# Editing a nanobody against a Sphingobium exonuclease

The target is a 3'-5' exonuclease from Sphingobium: MILDIATRIEVPKRGGAERQYRSPVRSLVCEGIVAVAMLEFEVDQEGFCSNFSLESMDRRMAGESAVVVKAERKLAALLKNEGALIMHHGRRDLAALRLAALRHFHFSIGGAVNWLIDDQGGYFDLVTMLASGTGEEDEFRDLVARFGGGLKSPQTLPVGPVRRERVTAEVNVVQAMMVYLHLLAEIRRSFQPLSHGMMALTDFISSRSSSSPHLIQLLETEVFKTFDTIPF

The starting nanobody, numbered sequentially along its chain: QVQLVESGGGLVQAGGSLRLSCTASGRGASSYSMAWFRQAPGKEREFLATVGPSGKSAYYMDSVKGRFTISRDKGKNTVYLQMDSLKPEDTAVYYCTARNYGIIPLSYWGQGTQVTVSS

A model of the two together, with the target as the first chain:
Amino acid sequence: MILDIATRIEVPKRGGAERQYRSPVRSLVCEGIVAVAMLEFEVDQEGFCSNFSLESMDRRMAGESAVVVKAERKLAALLKNEGALIMHHGRRDLAALRLAALRHFHFSIGGAVNWLIDDQGGYFDLVTMLASGTGEEDEFRDLVARFGGGLKSPQTLPVGPVRRERVTAEVNVVQAMMVYLHLLAEIRRSFQPLSHGMMALTDFISSRSSSSPHLIQLLETEVFKTFDTIPF
Amino acid sequence: QVQLVESGGGLVQAGGSLRLSCTASGRGASSYSMAWFRQAPGKEREFLATVGPSGKSAYYMDSVKGRFTISRDKGKNTVYLQMDSLKPEDTAVYYCTARNYGIIPLSYWGQGTQVTVSS
């Protein structure tokens, strides 16, 4: 599963000087969960990916608490099924999710996130693996662009900022999937996992044209065009 | 090439306790997460608990939380499952697993150990 968590700094109104406080602990406490996107798929030992599903939620749909619960339940199900977690901003996003669970008193369902943070046996970060940088969002965008998956002129939906974050998170997990497919090809020393996975991902995006119309623009990127014309 | 050797299964009365152990050996075994599963006759395998390579934290299924404790001896690459307040419903074959959560997940399974809880 590929997970992206959209966050926003939630600055208290009292004490404007507190907004400039640079403690790592205070910075994490100020971040609120806006949206999550989760791309699930299966991968076999040959590196062939199938059975794509995409779920997302933003805090305008049902509040921050419901977004946290949805992410936590998906992480718990992933661990029960021995699934792997892939992120591109994992350390920050999981920490924000953990703090949000504490703010909402989700003590009984926070165990999966706690395990992932405290003992990192269950996930890896694409930016940390493939880039020498800090795991900043710009490094992920540069990584996506290097594989030909960058949006040159991204269409913005006429929607509020919260829904825009959910839409962006959905784009991010699909772009992360494209990066992951290149890793599978490298590991297998074969073009076939990449070719097969990109075709399956193209079919998946096309099947969601009504529910996720913003994903259709990805089909016009260099990488997706390259694999749209390749036969088996 | 991780090998798993399970021990500590047997017959126990309801309300009793049992401790399972599993030793992982082979290249990279210390970097794997370890878990316990069980399978009762005619049922699907059920995840119980996992602990990461550091042994620092564990995750439990709700059905066993508070009765079962997973722990790891990092120096010995040995995982333990302490089972307390055992019920007849806990009767199953218990499996130890070792898994990486890398780019392509790899999973190794023990042969299983029988636990029987009599009323």
């Amino acid at each position: 599963m590929i997970l992206d968590i959209a966050t926003r700094i939630e600055v208290p109104k009292r004490g404007g000087a507190e907004r400039q406080y640079r403690s790592p602990v205070r910075s994490l406490v100020c971040e609120g969960i806006v949206a999550v996107a989760m791309l699930e798929f299966e991968v076999d030992q040959e590196g062939f990916c199938s059975n794509f599903s995409l779920e997302s939620m933003d805090r305008r749909m049902a509040g921050e608490s419901a977004v946290v619960v949805k992410a936590e339940r998906k992480l718990a199900a992933l661990l029960k099924n021995e699934g792997a977690l892939i992120m591109h901003h994992g350390r920050r996003d999981l920490a924000a999710l953990r703090l949000a669970a504490l703010r909402h008193f989700h003590f009984s369902i926070g165990g999966a996130v706690n395990w992932l943070i405290d003992d990192q046996g269950g996930y890896f970060d694409l930016v940390t693996m493939l880039a020498s940088g800090t795991g900043e969002e710009d490094e992920f965008r540069d990584l996506v662009a290097r594989f030909g998956g960058g949006l040159k002129s991204p269409q913005t939906l006429p929607v509020g900022p919260v829904r825009r974050e959910r839409v962006t998170a959905e784009v991010n997990v699909v772009q992360a999937m494209m990066v992951y497919l290149h890793l599978l090809a490298e590991i297998r020393r074969s073009f076939q996992p990449l070719s097969h996975g990109m075709m399956a991902l193209t079919d998946f995006i096309s099947s969601r044209s009504s529910s996720s119309p913003h994903l259709i623009q990805l089909l016009e990127t260099e990488v997706f065009k390259t694999f749209d014309t390749i036969p088996f | 090439q991780v090998q798993l050797v399970e021990s500590g299964g047997g017959l126990v009365q309801a309300g009793g306790s049992l401790r399972l152990s599993c030793t992982a050996s082979g290249r990279g075994a210390s970097s794997y997460s370890m878990a316990w599963f069980r399978q009762a006759p005619g049922k699907e395998r059920e995840f119980l608990a996992t602990v990461g390579p550091s042994g620092k934290s564990a995750y439990y299924m709700d059905s066993v939380k508070g009765r079962f404790t997973i722990s790891r001896d990092k120096g010995k690459n040995t995982v333990y499952l302490q089972m307390d307040s055992l019920k007849p419903e806990d009767t199953a074959v218990y499996y130890c697993t070792a898994r990486n959560y890398g780019i392509i997940p790899l999973s190794y399974w023990g042969q299983g150990t029988q636990v029987t809880v009599s009323s």

All structures and outcomes here are computed by a prediction model and may not reflect real binding.

## CDR3 and its neighbors

Relative to the starting design, the first parent, P53N + T97Q + I103L is predicted to weaken the association. In CDR2, N53 gives up proline's contact with target G121. In CDR3, Q97 gains a hydrogen bond to target E82, while binder R99 loses its salt bridge to that residue. L103 keeps the backbone hydrogen bond to target Y180 and most of its hydrophobic neighbors, but leaves M129. The cost could come from any of these edits.

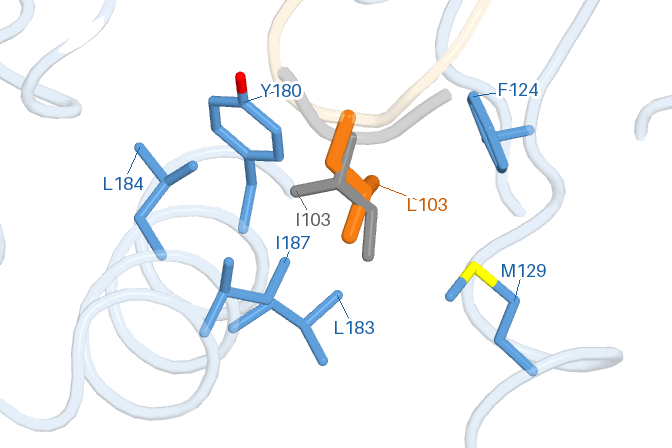
I103L near target F124, M129, Y180, L183 and I187, with the old side chain gray, the new one orange and the target blue. Only one of the repeated predictions is pictured each time, with dashes for its possible hydrogen bonds; the text goes by what most predictions agree on, which may be fewer bonds.

For Y101K + G102K in CDR3, the predicted binding outlook is negative. The tyrosine rests against target W115, G121 and G122, whereas K101 touches G121 and F124. K102 only grazes target F124, and R99 again loses its salt bridge. This largely uncharged surface probably offers little to two lysines.

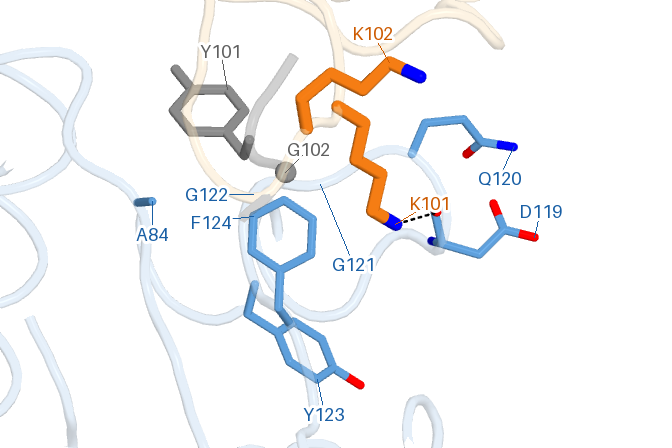
Y101K + G102K beside target G121, G122, Y123 and F124.

Basically, Y101Q + I104T pushes predicted binding downward. Q101 retains only target G121, and R99's salt bridge goes too. Farther along CDR3, I104 lies against target L184 and R188, which the smaller threonine merely brushes. Both edits trade nonpolar surface for polar groups, a plausible reason for the decline.

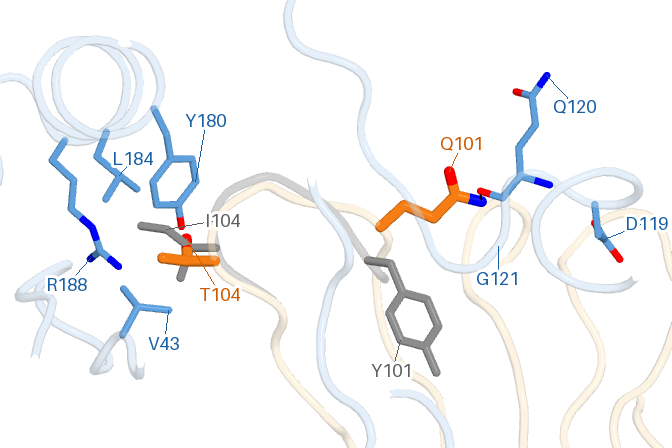
Y101Q + I104T with target V43, G121, Y180, L184 and R188.

## CDR2 and the surface around target W115

With P53Y + Y59V + G102V, predicted binding drops sharply. The model cannot place this variant reliably, so only the parent's contacts offer clues. There, Y59 in CDR2 spreads across target L79, G111, A112 and W115, a span valine is probably too short to cover. The other two edits add bulk close to the target and could crowd it.

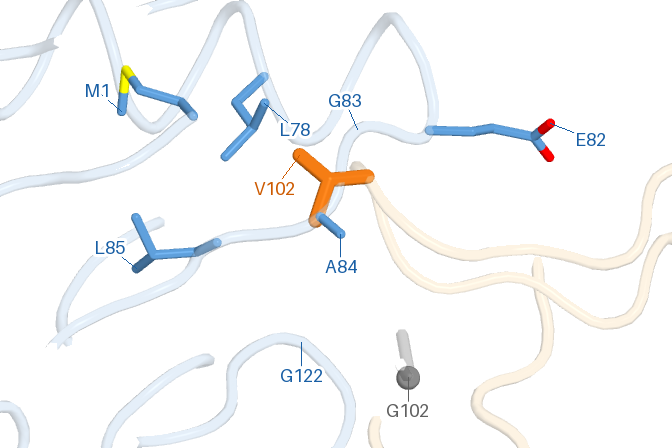
G102V, laid onto the parent's pose, near target E82, G83, A84 and G122.

S54A + K56R + P105L is predicted to reduce affinity greatly, and its binding position is uncertain. Alanine lacks the hydroxyl with which S54 in CDR2 hydrogen bonds to target D119. Leucine replaces a rigid CDR3 proline that sits against target A84. K56 makes only glancing contact in the parent, though its edit cannot be cleared either.

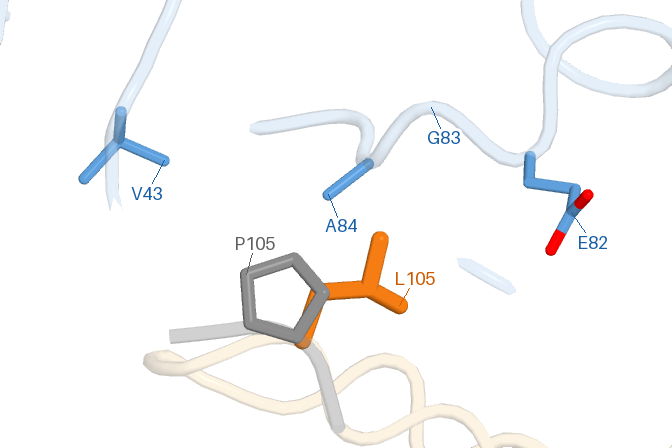
P105L near target V43, E82, G83 and A84.

Compared with the parent, S57K + S107A weakens the predicted association. K57 in CDR2 forms a salt bridge with target D118, but the backbone hydrogen bond from position 57 to target W115 disappears, as does binder S33's contact with that ring. Position 107 in CDR3 skims target E82 either way. The new charge pair may not repay the looser fit around W115.

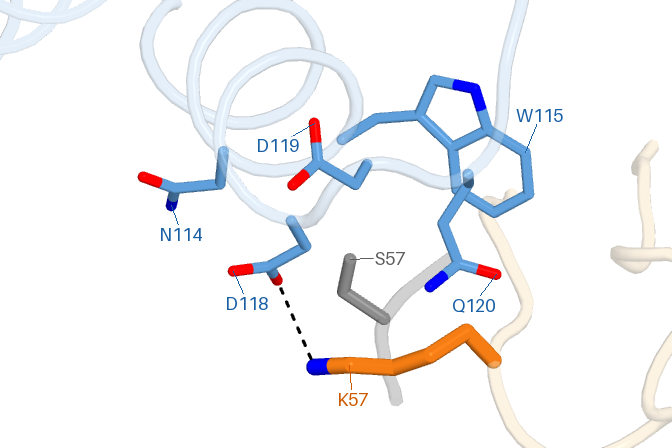
S57K beside target W115, D118 and D119.

The predicted outlook for S33W + T50I + S54R is strongly negative, with no dependable model of the complex. In the parent, S33 in CDR1 and T50 in CDR2 both touch target W115, and S54 bonds to target D119. All three replacements are larger, so crowding is a reasonable guess, even though arginine complements the aspartate's charge.

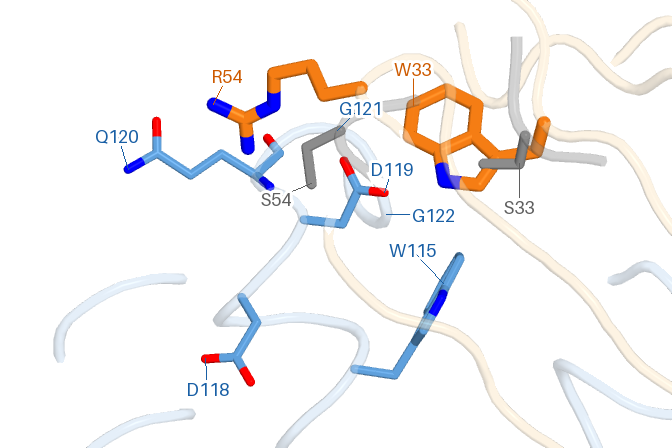
S33W + S54R near target W115, D118, D119 and G121.

## The target's G121 patch and its flanks

Basically, A58G + Y101V pushes predicted binding upward, and this variant becomes the parent. V101 leaves target W115, keeps G121 and G122, and adds Y123. A compact nonpolar side chain may suit this glycine-lined surface better than tyrosine, lysine or glutamine. G58 in CDR2 hardly meets the target, but could contribute through backbone flexibility. R99's salt bridge and S33's contact with target W115 vanish here too, so neither appears essential.

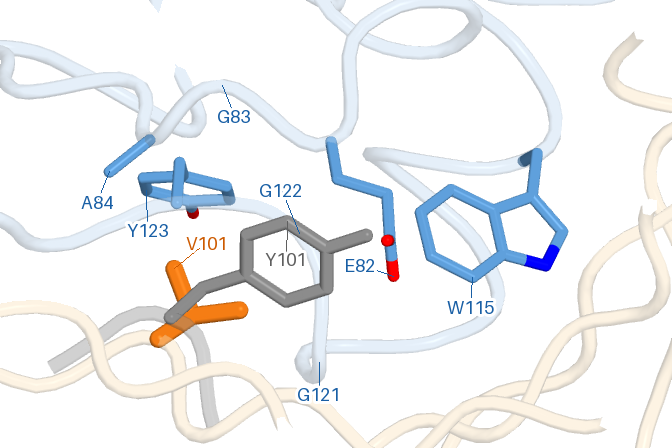
Y101V with target W115, G121, G122 and Y123.

What G52V + S54F + R99S does to predicted binding is send it steeply down. The model finds no trustworthy arrangement. In the parent, the backbone of G52 and the side chain of S54 hydrogen bond to target D119, and larger greasy residues could obstruct that approach. Serine at 99 also probably falls short of the target backbone at E82 and G83, which arginine reaches.

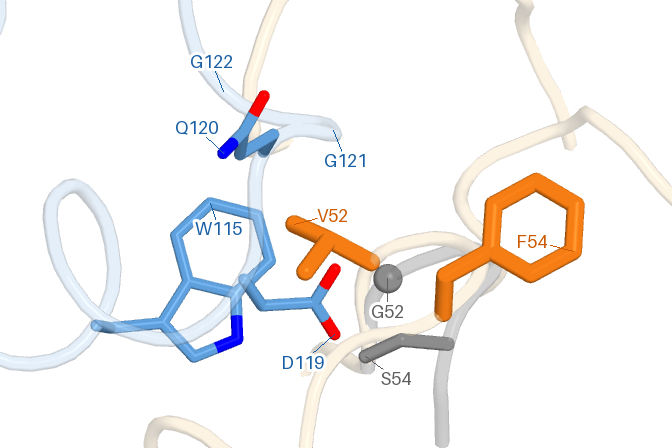
S54F + G52V, laid onto the parent's pose, near target W115, D119 and G121.

S57R + Y59Q is a strongly affinity-reducing change in the prediction, and its placement on the target is unresolved. It alters two CDR2 residues that hold target W115, one by a backbone hydrogen bond and one with an aromatic ring. Glutamine seems a poor substitute for that ring on a nonpolar patch, though the long arginine may share the blame.

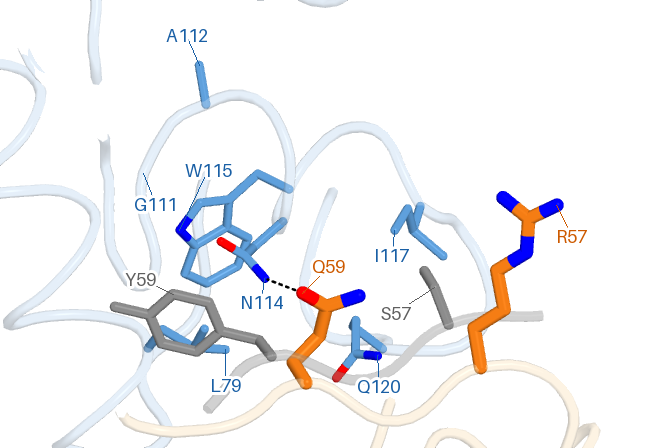
Y59Q + S57R near target L79, G111, A112 and W115.

Relative to the parent, Y59V + I104L greatly weakens the predicted association. V59 still touches target L79 and W115 but no longer G111 or A112. Binder P53 loses target G121, and S57 loses its bond to target W115, suggesting that CDR2 loosens. Meanwhile, L104 keeps target L184 and trades R188 for V43 and Q45. Either edit may matter, but the small side chain at 59 is a recurring suspect.

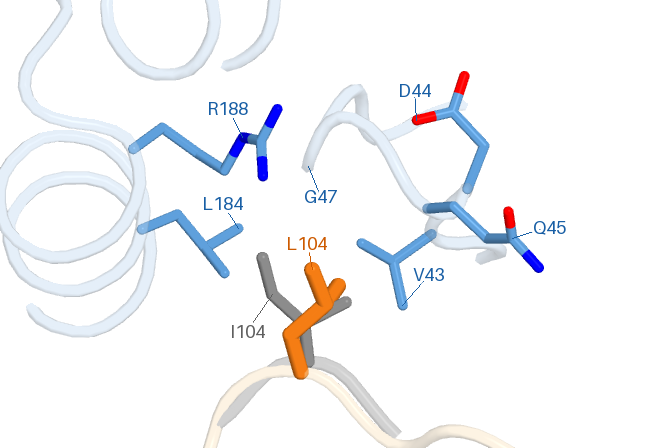
I104L among target V43, Q45, L184 and R188.

## CDR1 and the target's Y180 helix

For S33R + I103V, the predicted binding outlook is positive, and both edits carry forward. S33, which in this parent hydrogen bonds to the backbone of target G121, becomes an arginine that bonds to the backbone of G83 and lies against W115. V103 loses target F124 but keeps Y180, L183, L184 and I187, along with the backbone bond. Valine branches near the backbone as isoleucine does, which may preserve the fit, but the edits' shares of the gain are unknown.

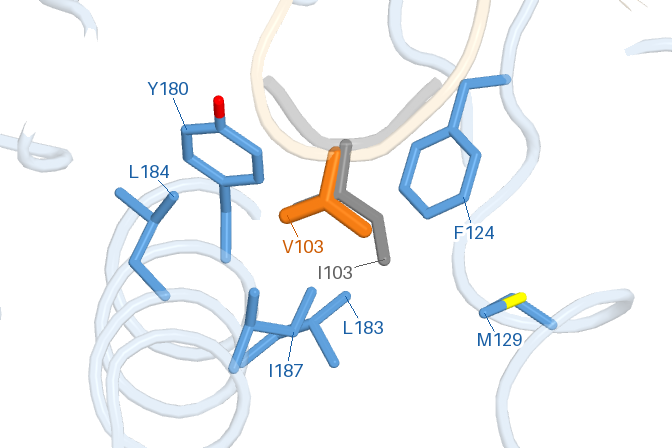
I103V with target F124, Y180, L183, L184 and I187.

Basically, G28T + A29V + R33V in CDR1 moves predicted binding upward, giving a new parent. V33 keeps the contact with target W115 and drops the bond to G83, which binder R99 now makes in place of its backbone bond to E82. S54 gains a backbone bond to target D119. Positions 28 and 29 make no lasting target contact, so any effect of theirs is presumably through loop shape.

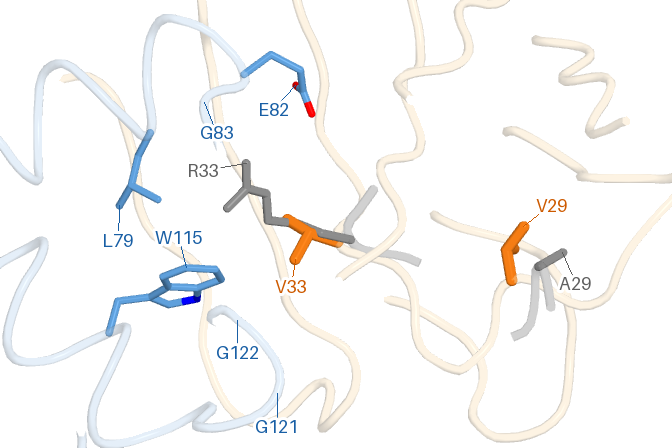
R33V + A29V, with target L79, E82, G83, W115 and G121.

## The CDR2 strand along target W115

With S57V + G58S, predicted binding goes down. In the parent, S57 hydrogen bonds to target D118 as well as W115, and valine keeps neither bond. S58 and binder K56 pick up contacts with the target, but Y59 comes off L79 and W115. The strand appears to shift at the expense of its aromatic anchor.

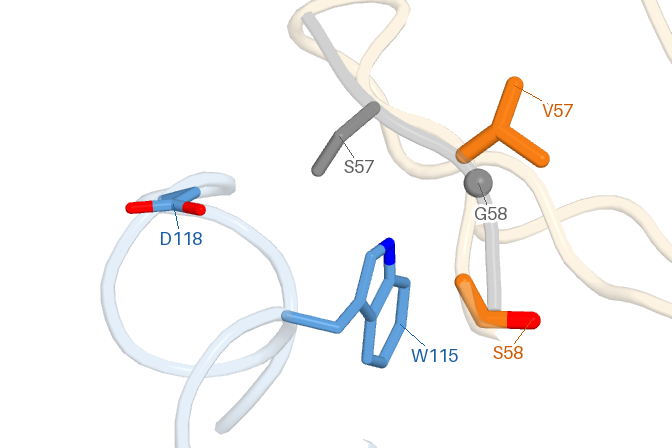
S57V + G58S beside target W115 and D118.

S54N + Y59W + T97S is predicted to be roughly affinity-neutral, so the parent stays. W59 covers the tyrosine's patch and extends to target A76 and K80. N54 hydrogen bonds to the backbone of target D119, and S97 keeps threonine's bond to target E82. Each edit preserves the general chemistry of its position, and the wider footprint brings no evident net gain.

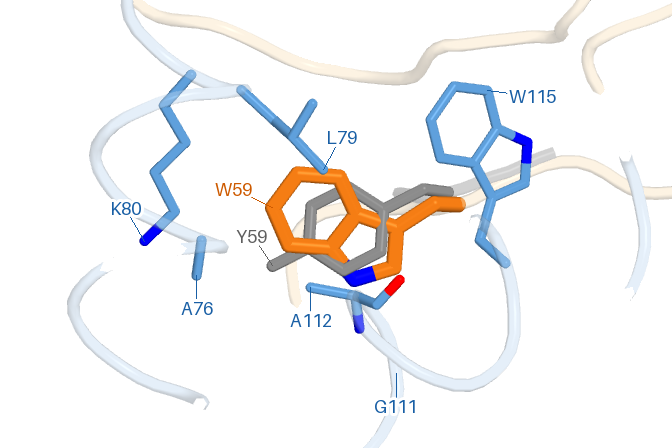
Y59W with target A76, L79, K80, G111, A112 and W115.

## What this target wants

The best design carries G28T + A29V + S33V + A58G + Y101V + I103V. It is predicted to bind far better than the start, with a confidently modelled interface: QVQLVESGGGLVQAGGSLRLSCTASGRTVSSYVMAWFRQAPGKEREFLATVGPSGKSGYYMDSVKGRFTISRDKGKNTVYLQMDSLKPEDTAVYYCTARNVGVIPLSYWGQGTQVTVSS

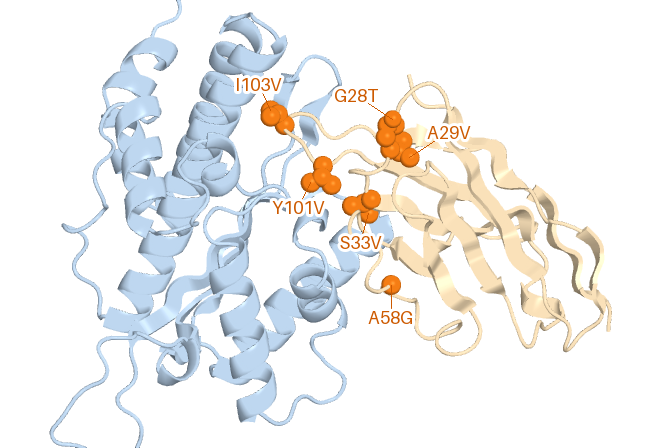
The final complex, with the target pale blue, the binder pale orange and side chains that differ from the start as orange spheres.

Every variant combines edits, so preferences at single positions are inferences. Around target W115, the predictions favor a large aromatic at binder position 59, with V33 and T50 alongside. Beside target D118 and D119, they favor glycine at 52 and small hydrogen-bonding residues at 54 and 57.

In CDR3, they favor compact hydrophobic side chains: V101 against target G121 through F124, and V103 and I104 along the helix from Y180 to R188. Binder R99 and P105 cover the target's E82 to A84 stretch, while framework F37 and F47 meet target E82 and K80.

The predictions argue against shrinking Y59, placing bulky residues at binder positions 52 to 54, and putting polar side chains at 101 or 104. They also discourage long cationic residues at 54 or 57, even with target aspartates close by.